Substitutions in an antibody Fv modelled against a Roseateles GFA family protein

The target is a GFA family protein from Roseateles, and the sequence used here may be a single domain of it. The site spans several strands, a short helical segment and the neighbouring loops, and it mixes nonpolar surface with exposed backbone and charged side chains. The structures and binding effects described here all come from computation, and none has been measured experimentally.

Target sequence: MTATETSDLLASCYCGAVGLHCEANPKSVIHCHCQQCRRLSGAAFTTWLSLPREATVVSGRTNLQQFAPSENGLRHFCMRCGTHVFTEDRRFPDILGVPAGILSSALTAQPSSHYFVSNKATWHACHDDLPKFGGLSGFERIDLA

Starting Fv: VH: EVQLQESGPSLVKPSQTLSLTCSVTGDSRKVPELSWIRKFPGNKLEYMGYIFSNGNIYYHPSLKSRISITRDTSKNQYYLQLNSVTTEDTATYYCASAPYDVWGAGTTVTVSS VL: DIVLTQSPATLSVTPGDSVSLSCRASQSVSYYLHWYQQKSHESPRLLIKYATTSLSGIPSRFSGSGSGTDFTLSINSVETEDFGMYFCQQSYQDLQTFGGGTKLEIK

Folding the sequences together gives this model.
């Protein structure tokens, strides 16, 4: 009997024109409530997978449109269906940020924390017990007594 | 660990179809993208196309009218067909798995009458 | 098409010399630039992936640098087994392309 430790992570845009395949586990899984993430997704927060660039392959790259929200960031979305497939940040050249919502495969890693909670949407209630970070930096622990 | 090996004819006549097989041994789940690449006399490398793990296919625009890349996941095999070959298709053909740290040994195909 | 221009076309050196090989892209490829060595009668061997990442088992004398359009492969203290062809390749687009190669040969 052979034990298989991990399944590869598979993702695609809504229309299927862009695919993503990662052969490694995410380095991290987190929830980001920052204004940029909220406005660019239109959601209460974005759950990010930090995937190693060296283990991640993207197909259908001719169907990607880029948007640079800052000097360091570059977001890639499908130009046909609008799905946000991944983001890059040149300060972290070894990492691709992938919204967890586009996974078509199972994710065994669990989210570890919420960041930028001071920017949380007032209409969204967090009911989990995960550590929560906020303040001016977005990374200050704010849920300890 | 993944290993790749090309197989097929070494001689093909002009106007015929070139058909090659890439056989995968080892952990086939480690093949996110299977690509075909050829090396012409004179050391020029040309990317021909890929089939991705989700089934998406890409072809080089200059080959699009005569190339076909397919797979049989039950046999762990990938296939290249190139129709209507000419002497300019004489090359060594490789299959490779992205991120291209695994290559087959290559198979040299001569197109001649 | 993204054209990769490698220079010089030929580099003649004595073992022990340190050398730099250039690859210039016609437009930005971000970090999606890879370096291969190919010796006579062998398949290409990936040395550096994503501009700067060395593969396991590659001698430490090989290193890569650059991003965007200008990339360099450096070989510190060339050894006799290093002679052969070197290619860069971009995977930024679906239409992946290779440079024309640099031949590293003994002087």
């Amino acid at each position: 009997m052979t034990a298989t430790e991990t399944s590869d992570l598979l993702a695609s845009c809504y229309c299927g024109a862009v695919g993503l395949h990662c052969e490694a586990n995410p380095k991290s899984v987190i929830h980001c409530h920052c204004q940029q993430c909220r406005r660019l997704s239109g959601a209460a927060f974005t759950t990010w997978l930090s995937l190693p660039r060296e283990a991640t392959v993207v197909s259908g790259r001719t169907n990607l449109q880029q948007f640079a929200p800052s000097e360091n960031g570059l977001r890639h979305f499908c130009m046909r269906c609008g799905t946000h497939v991944f983001t890059e940040d040149r300060r972290f050249p070894d990492i691709l940020g992938v919204p967890a919502g586009i996974l078509s495969s199972a994710l065994t890693a669990q989210p570890s924390s919420h960041y930028f909670v001071s920017n949380k949407a007032t209409w969204h209630a967090c009911h989990d017990d995960l550590p929560k970070f906020g303040g001016l930096s977005g990374f200050e622990r704010i849920d300890l007594a | 660990e993944v290993q790749l090996q090309e197989s097929g004819p070494s001689l093909v006549k002009p106007s015929q179809t070139l058909s090659l097989t890439c056989s995968v041994t080892g952990d086939s789940r480690k093949v996110p993208e299977l690509s075909w690449i050829r090396k012409f006399p004179g050391n020029k490398l040309e990317y021909m196309g890929y089939i991705f793990s989700n089934g998406n296919i890409y072809y080089h625009p200059s080959l699009k009218s005569r190339i076909s890349i397919t797979r049989d996941t039950s046999k762990n095999q990938y296939y290249l067909q190139l129709n209507s070959v000419t002497t300019e298709d004489t090359a060594t053909y490789y299959c490779a798995s992205a991120p291209y740290d695994v290559w087959g040994a290559g198979t040299t195909v001569t197109v001649s009458s | 098409d993204i054209v990769l221009t490698q220079s010089p076309a030929t580099l003649s050196v004595t073992p022990g010399d340190s050398v730099s090989l250039s690859c210039r892209a016609s437009q930005s490829v971000s970090y999606y630039l890879h370096w291969y060595q190919q010796k006579s009668h062998e398949s290409p061997r990936l040395l550096i992936k994503y501009a700067t990442t060395s593969l396991s088992g590659i001698p430490s004398r090989f290193s890569g640098s650059g991003s965007g359009t200008d990339f360099t492969l450096s070989i510190n203290s060339v050894e006799t087994e290093d002679f052969g062809m070197y290619f860069c390749q971009q995977s930024y687009q679906d239409l992946q392309t290779f440079g024309g190669g640099t031949k590293l040969e003994i002087k």

Residues are numbered sequentially along each chain, not by an antibody numbering scheme, and binder residues are labelled VH or VL. In the starting model, VH lies against the target strands around His21 and Val57, while VL meets target Arg53, Glu54 and the loop from Gly60 to Thr62. Each round modifies the best design so far and is compared with it.

Round 1 makes the CDR-H2 substitution VH Y50H, which gives a large predicted loss. VH Tyr50 rests against target Ser59 and hydrogen bonds to the backbone of Gly60. Histidine is shorter and probably cannot cover the serine while reaching that backbone, although the variant cannot be placed reliably enough to check. The tyrosine stays.

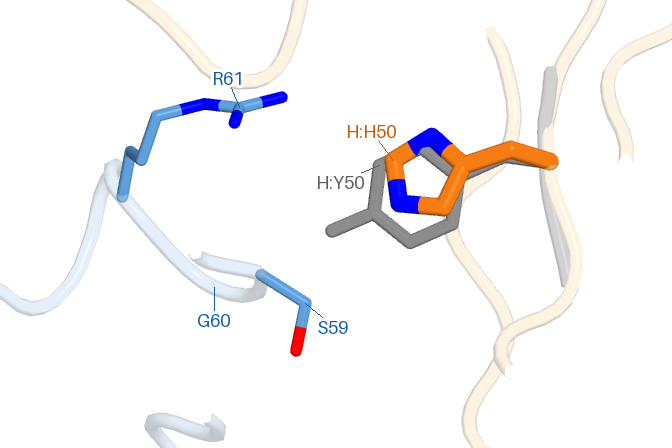
VH Y50H is overlaid on the earlier pose near target Ser59, Gly60 and Arg61, with the old side chain in gray, the new one in orange and target residues in blue. Here and below, any dashes link polar atoms that lie close in one sampled model; the discussion ignores those that don't recur across predictions.

In round 2, VL Y32E in CDR-L1 leaves predicted binding about the same. The tyrosine lies against target Arg53 and hydrogen bonds to it, whereas glutamate forms salt bridges with both Arg53 and Arg61. VL Ser30 and the backbone of VL Tyr92 also gain hydrogen bonds, to target Glu88 and Arg61 respectively. However, VH Glu33 and VL Asp94 lose their salt bridges to Arg61, so the gains may be offset. The substitution is not adopted here.

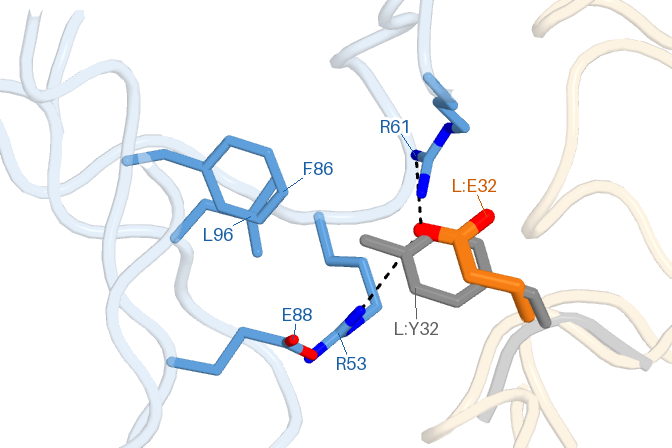
VL Y32E is shown with target Arg53, Arg61 and Glu88.

Round 3 combines VL T53K and VL L55V in CDR-L2, and the pair is predicted to stabilize the complex. VL Thr53 only grazes target Glu54, but the longer, positively charged lysine forms a salt bridge with target Asp94. Neither leucine nor valine at VL position 55 makes a lasting contact with the target. The new bridge is a plausible source of the gain, though the substitutions are not tested separately. Both are carried forward.

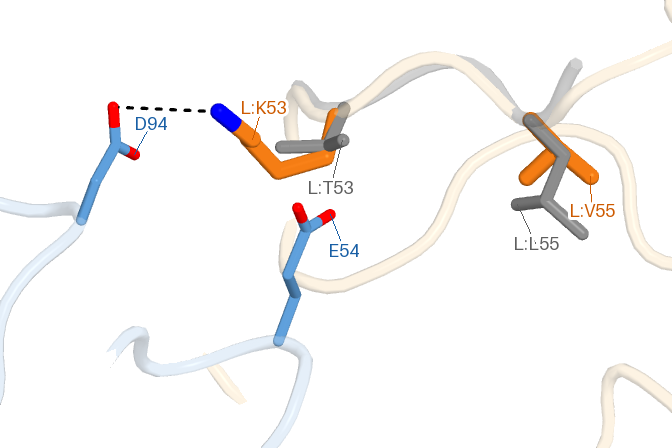
VL T53K and VL L55V are shown with target Glu54 and Asp94.

VH F52L and VH P99L, made together in round 4, are predicted to destabilize the complex severely. VH Phe52 in CDR-H2 covers target Gly19 to His21 and Val57 to Ser59, while VH Pro99 in CDR-H3 just brushes Glu54. The variant has no dependable binding geometry. Leucine probably cannot replace a broad, flat ring across these strands, but removing the proline could also disturb CDR-H3. Both are discarded.

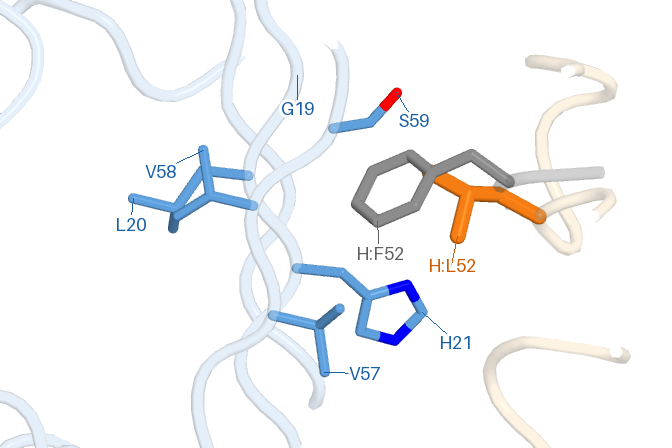
VH F52L is overlaid on the earlier pose beside target Gly19 to His21 and Val57 to Ser59.

Round 5 introduces VH P32Y and VH P99R, with essentially no predicted change. Tyrosine at this CDR-H1 position touches the same target residues as proline: His21, Glu23 and Val57. VH Arg99 adds contact with Glu23 and Val57, a salt bridge to Glu23 and a hydrogen bond to the Glu54 backbone. Meanwhile VH Phe52, Ser53 and Ala98 lose close contact with target Val58, His21 and Val57, respectively. The larger side chains seem to gain interactions at their neighbours' expense, and neither is kept.

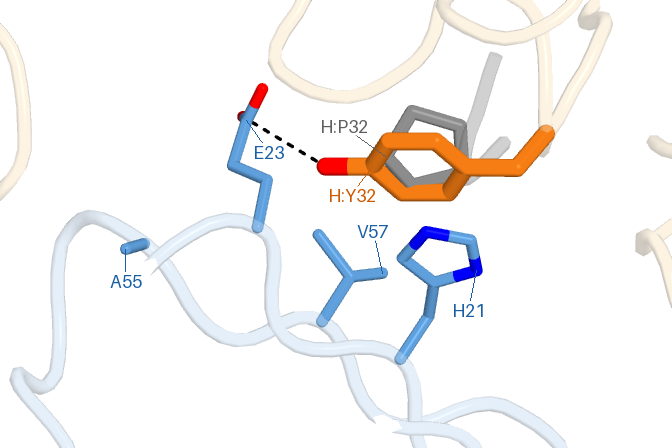
VH P32Y is shown with target His21, Glu23 and Val57.

A predicted loss follows from VL Y32A and VL K53R in round 6. Alanine gives up the tyrosine's hydrogen bond to target Arg53 and makes no steady contact in its place. The new arginine preserves the salt bridge to target Asp94 and also lies against that residue. This makes the shortened side chain at VL position 32 the likelier cause, though it is not isolated. The pair is dropped.

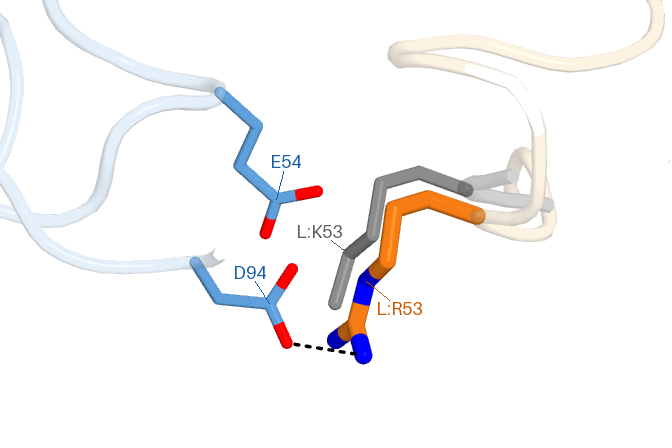
VL K53R is shown with target Glu54 and Asp94.

Round 7 tests VL Y31G in CDR-L1, and the predicted loss is large. VL Tyr31 sits against target Pro93, a favourable pairing of an aromatic ring with a proline ring. Glycine removes that surface and may loosen the loop as well, and no reliable arrangement of the complex emerges. The tyrosine is retained.

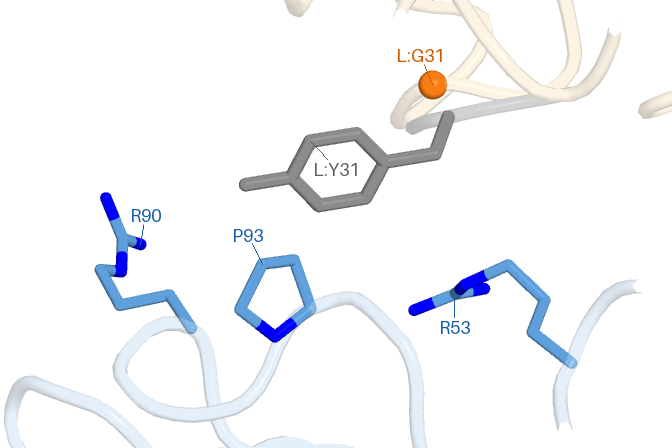
VL Y31G is overlaid on the earlier pose near target Arg53, Arg90 and Pro93.

In round 8, VH A98L with VL Y32P is predicted to destabilize the complex greatly. The small VH Ala98 in CDR-H3 fits against target Val57, where leucine may be too bulky. Proline cannot reproduce the hydrogen bond from VL Tyr32 to target Arg53 and may distort CDR-L1. The variant's placement is too uncertain to support either explanation, and both substitutions are rejected.

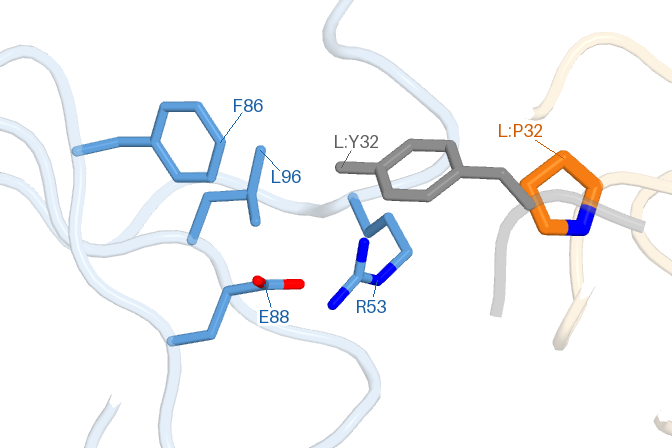
VL Y32P is shown with target Arg53, Phe86, Glu88 and Leu96.

Round 9 pairs VL Y50N with VL Y92W and yields a predicted loss. VL Tyr50 in CDR-L2 lies along target Arg53 and Glu54, but the smaller asparagine keeps only the Arg53 contact. In CDR-L3, tryptophan reaches target His76, where the tyrosine had only glancing contact with Arg61 and Gln66. The added contact may not make up for the reduced coverage of the helix. Neither substitution is taken forward.

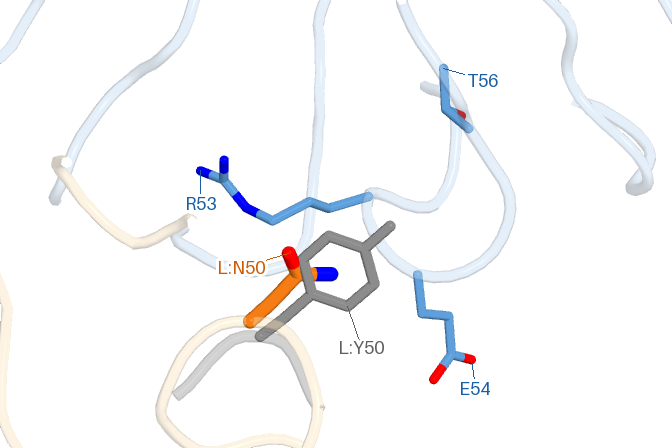
VL Y50N is shown with target Arg53, Glu54 and Thr56.

VL D94S, the CDR-L3 substitution of round 10, causes a large predicted loss. VL Asp94 nestles against the target loop, hydrogen bonding to the backbone of Gly60, Arg61 and Thr62 and to the Thr62 side chain. A carboxylate is well suited to gathering several hydrogen bond donors, which a short serine hydroxyl probably cannot do. The variant finds no convincing position on the target, and the aspartate remains.

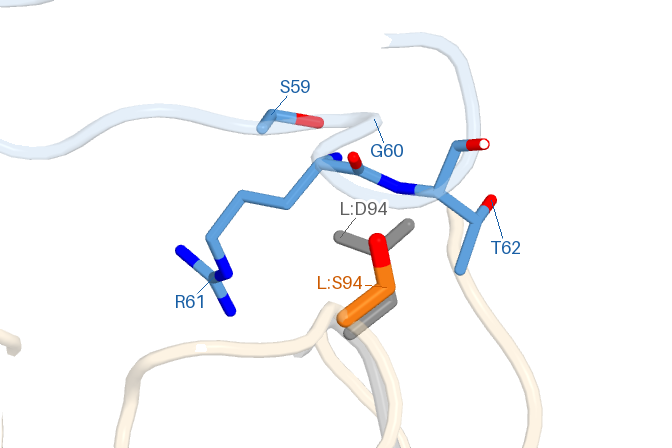
VL D94S is overlaid on the earlier pose beside target Ser59, Gly60, Arg61 and Thr62.

Round 11 makes VH D101N in CDR-H3, for a predicted gain. Neither residue contacts the target steadily, and the only other difference is that VH Phe52 loses contact with target Val58. The contacts therefore do not explain the result, although removing a negative charge could affect the loop's shape or electrostatics. This variant becomes the best design so far.

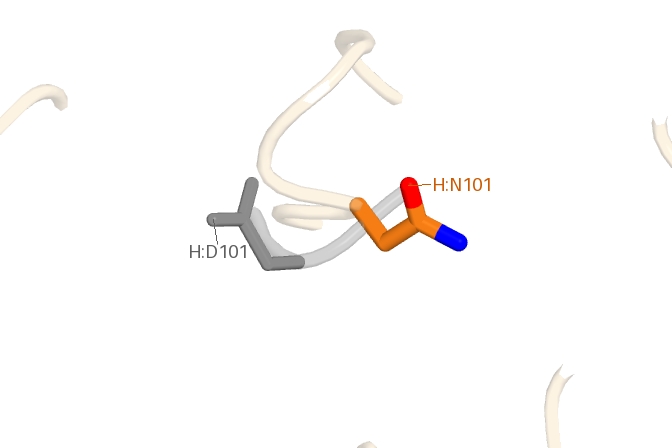
VH D101N is shown with no target residue close enough to be drawn.

With VH R29I and VL K53L in round 12, predicted binding is largely unchanged. Isoleucine in CDR-H1 loses the arginine's salt bridge to target Asp8. Leucine trades the lysine's bridge to target Asp94 for contact with Glu54, and VL Ser30 gains a hydrogen bond to target Glu88. These bridges thus appear replaceable, which cautions against crediting the round 3 gain to the lysine's charge alone. The best design so far stands.

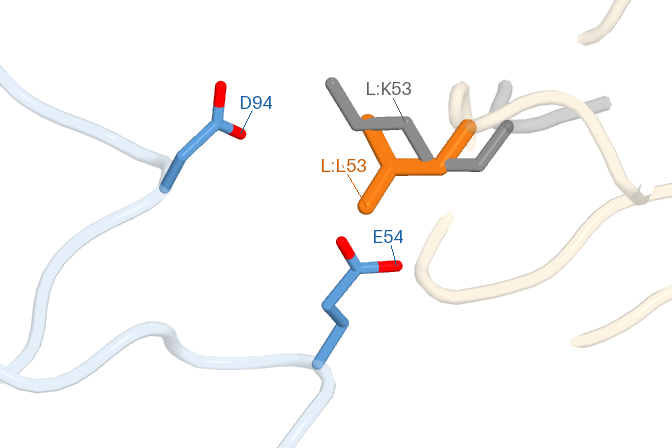
VL K53L is shown with target Glu54 and Asp94.

Round 13 combines VH N56H with VL Y50N, a pair predicted to destabilize the complex. Histidine in CDR-H2 preserves the asparagine's hydrogen bond to the target Gly16 backbone. VL Asn50, however, only skims Arg53 and Glu54, where the tyrosine rested against Glu54, and VL Tyr32 loses a hydrogen bond to Arg61. Contacts gained by VH Phe52 with Val58 and VL Lys49 with Glu54 apparently do not compensate. Both variants carrying Y50N fare worse, suggesting that the ring matters, though it is never replaced alone. The pair is set aside.

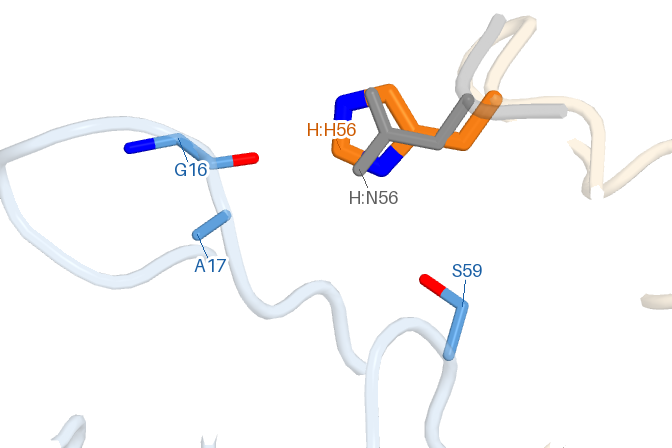
VH N56H is shown with target Gly16, Ala17 and Ser59.

In round 14, VH I57K together with VL Y32E produces a predicted gain. VH position 57 in CDR-H2 makes no lasting target contact before or after. The glutamate converts the tyrosine's hydrogen bonds and close contacts with target Arg53 and Arg61 into salt bridges. In addition, VL Ser30 hydrogen bonds to target Glu88, VL Tyr31 hydrogen bonds to the Arg90 backbone, and VH Phe52 regains Val58. Unlike in round 2, no contacts are lost elsewhere. Since Y32E alone was neutral there, the gain may depend on the lysine or on the substitutions adopted in between. Both are carried forward.

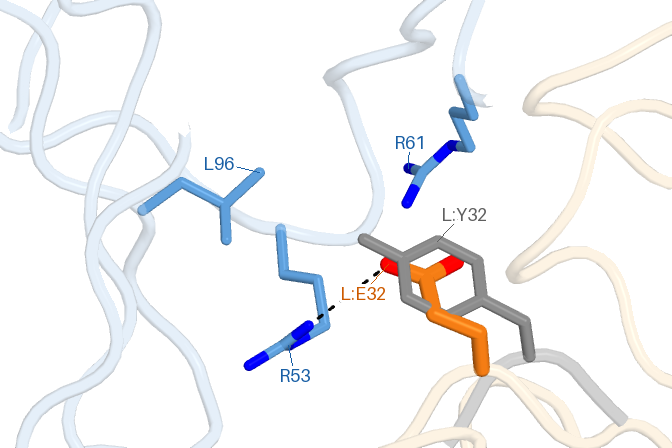
VL Y32E is shown with target Arg53, Arg61 and Leu96.

Round 15 applies VH Y58E and VL E32H, and a large loss is predicted. VH Tyr58 in CDR-H2 has only slight contact with target Thr62, whereas VL Glu32 bridges Arg53 and Arg61. Histidine removes the negative charge from between those arginines, and the new VH glutamate might disturb the nearby loop contacts. Without a trustworthy model of the complex, the causes cannot be separated. Neither is kept.

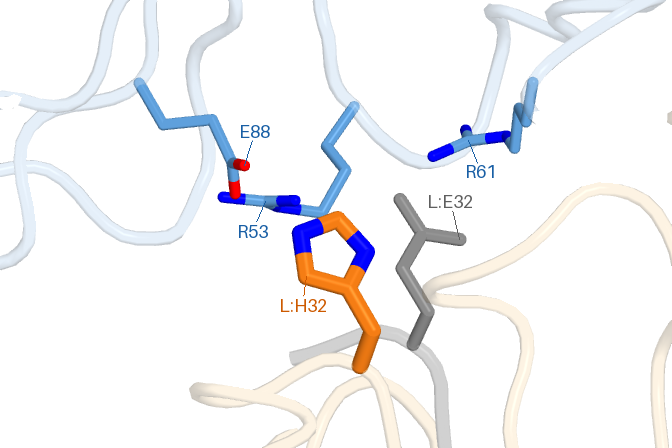
VL E32H is overlaid on the earlier pose near target Arg53, Arg61 and Glu88.

The best design overall is that of round 14, carrying VH I57K and D101N and VL Y32E, T53K and L55V. It shows a large predicted gain over the starting Fv, and its interface is modelled with confidence.

Final Fv: VH: EVQLQESGPSLVKPSQTLSLTCSVTGDSRKVPELSWIRKFPGNKLEYMGYIFSNGNKYYHPSLKSRISITRDTSKNQYYLQLNSVTTEDTATYYCASAPYNVWGAGTTVTVSS VL: DIVLTQSPATLSVTPGDSVSLSCRASQSVSYELHWYQQKSHESPRLLIKYATKSVSGIPSRFSGSGSGTDFTLSINSVETEDFGMYFCQQSYQDLQTFGGGTKLEIK

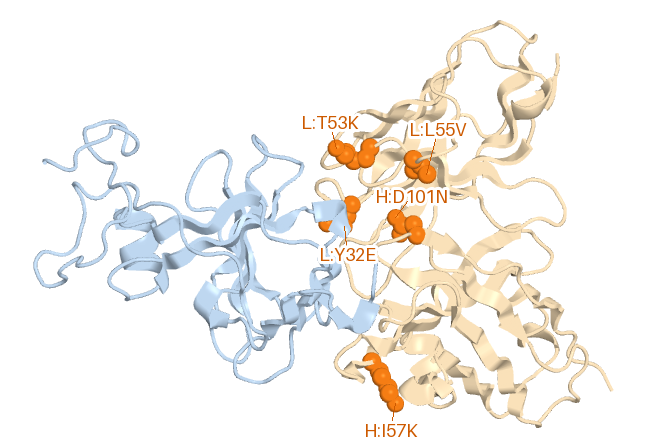
The whole final complex is shown with the target in pale blue, the binder in pale orange and the side chains that differ from the start as orange spheres.

For this target, the predictions most clearly favor tyrosine at VH 50 against target Ser59 and Gly60, tyrosine at VL 31 against Pro93, and aspartate at VL 94 against the Gly60 to Thr62 loop. Paired substitutions give less direct support for phenylalanine at VH 52 across the strands, a small residue at VH 98 beside Val57, and tyrosine at VL 50 along Arg53 and Glu54. At VL 32, the models prefer a side chain that engages the target's arginines, with tyrosine serviceable and glutamate present in the best combination. They also favor asparagine over aspartate at VH 101, and tolerate either a basic or a nonpolar residue at VL 53 in the combinations tried. They argue against shrinking the contacting aromatic residues, removing the VL 94 carboxylate, or placing alanine, proline or histidine at VL 32, and they offer no net reward for added bulk that costs neighbouring contacts.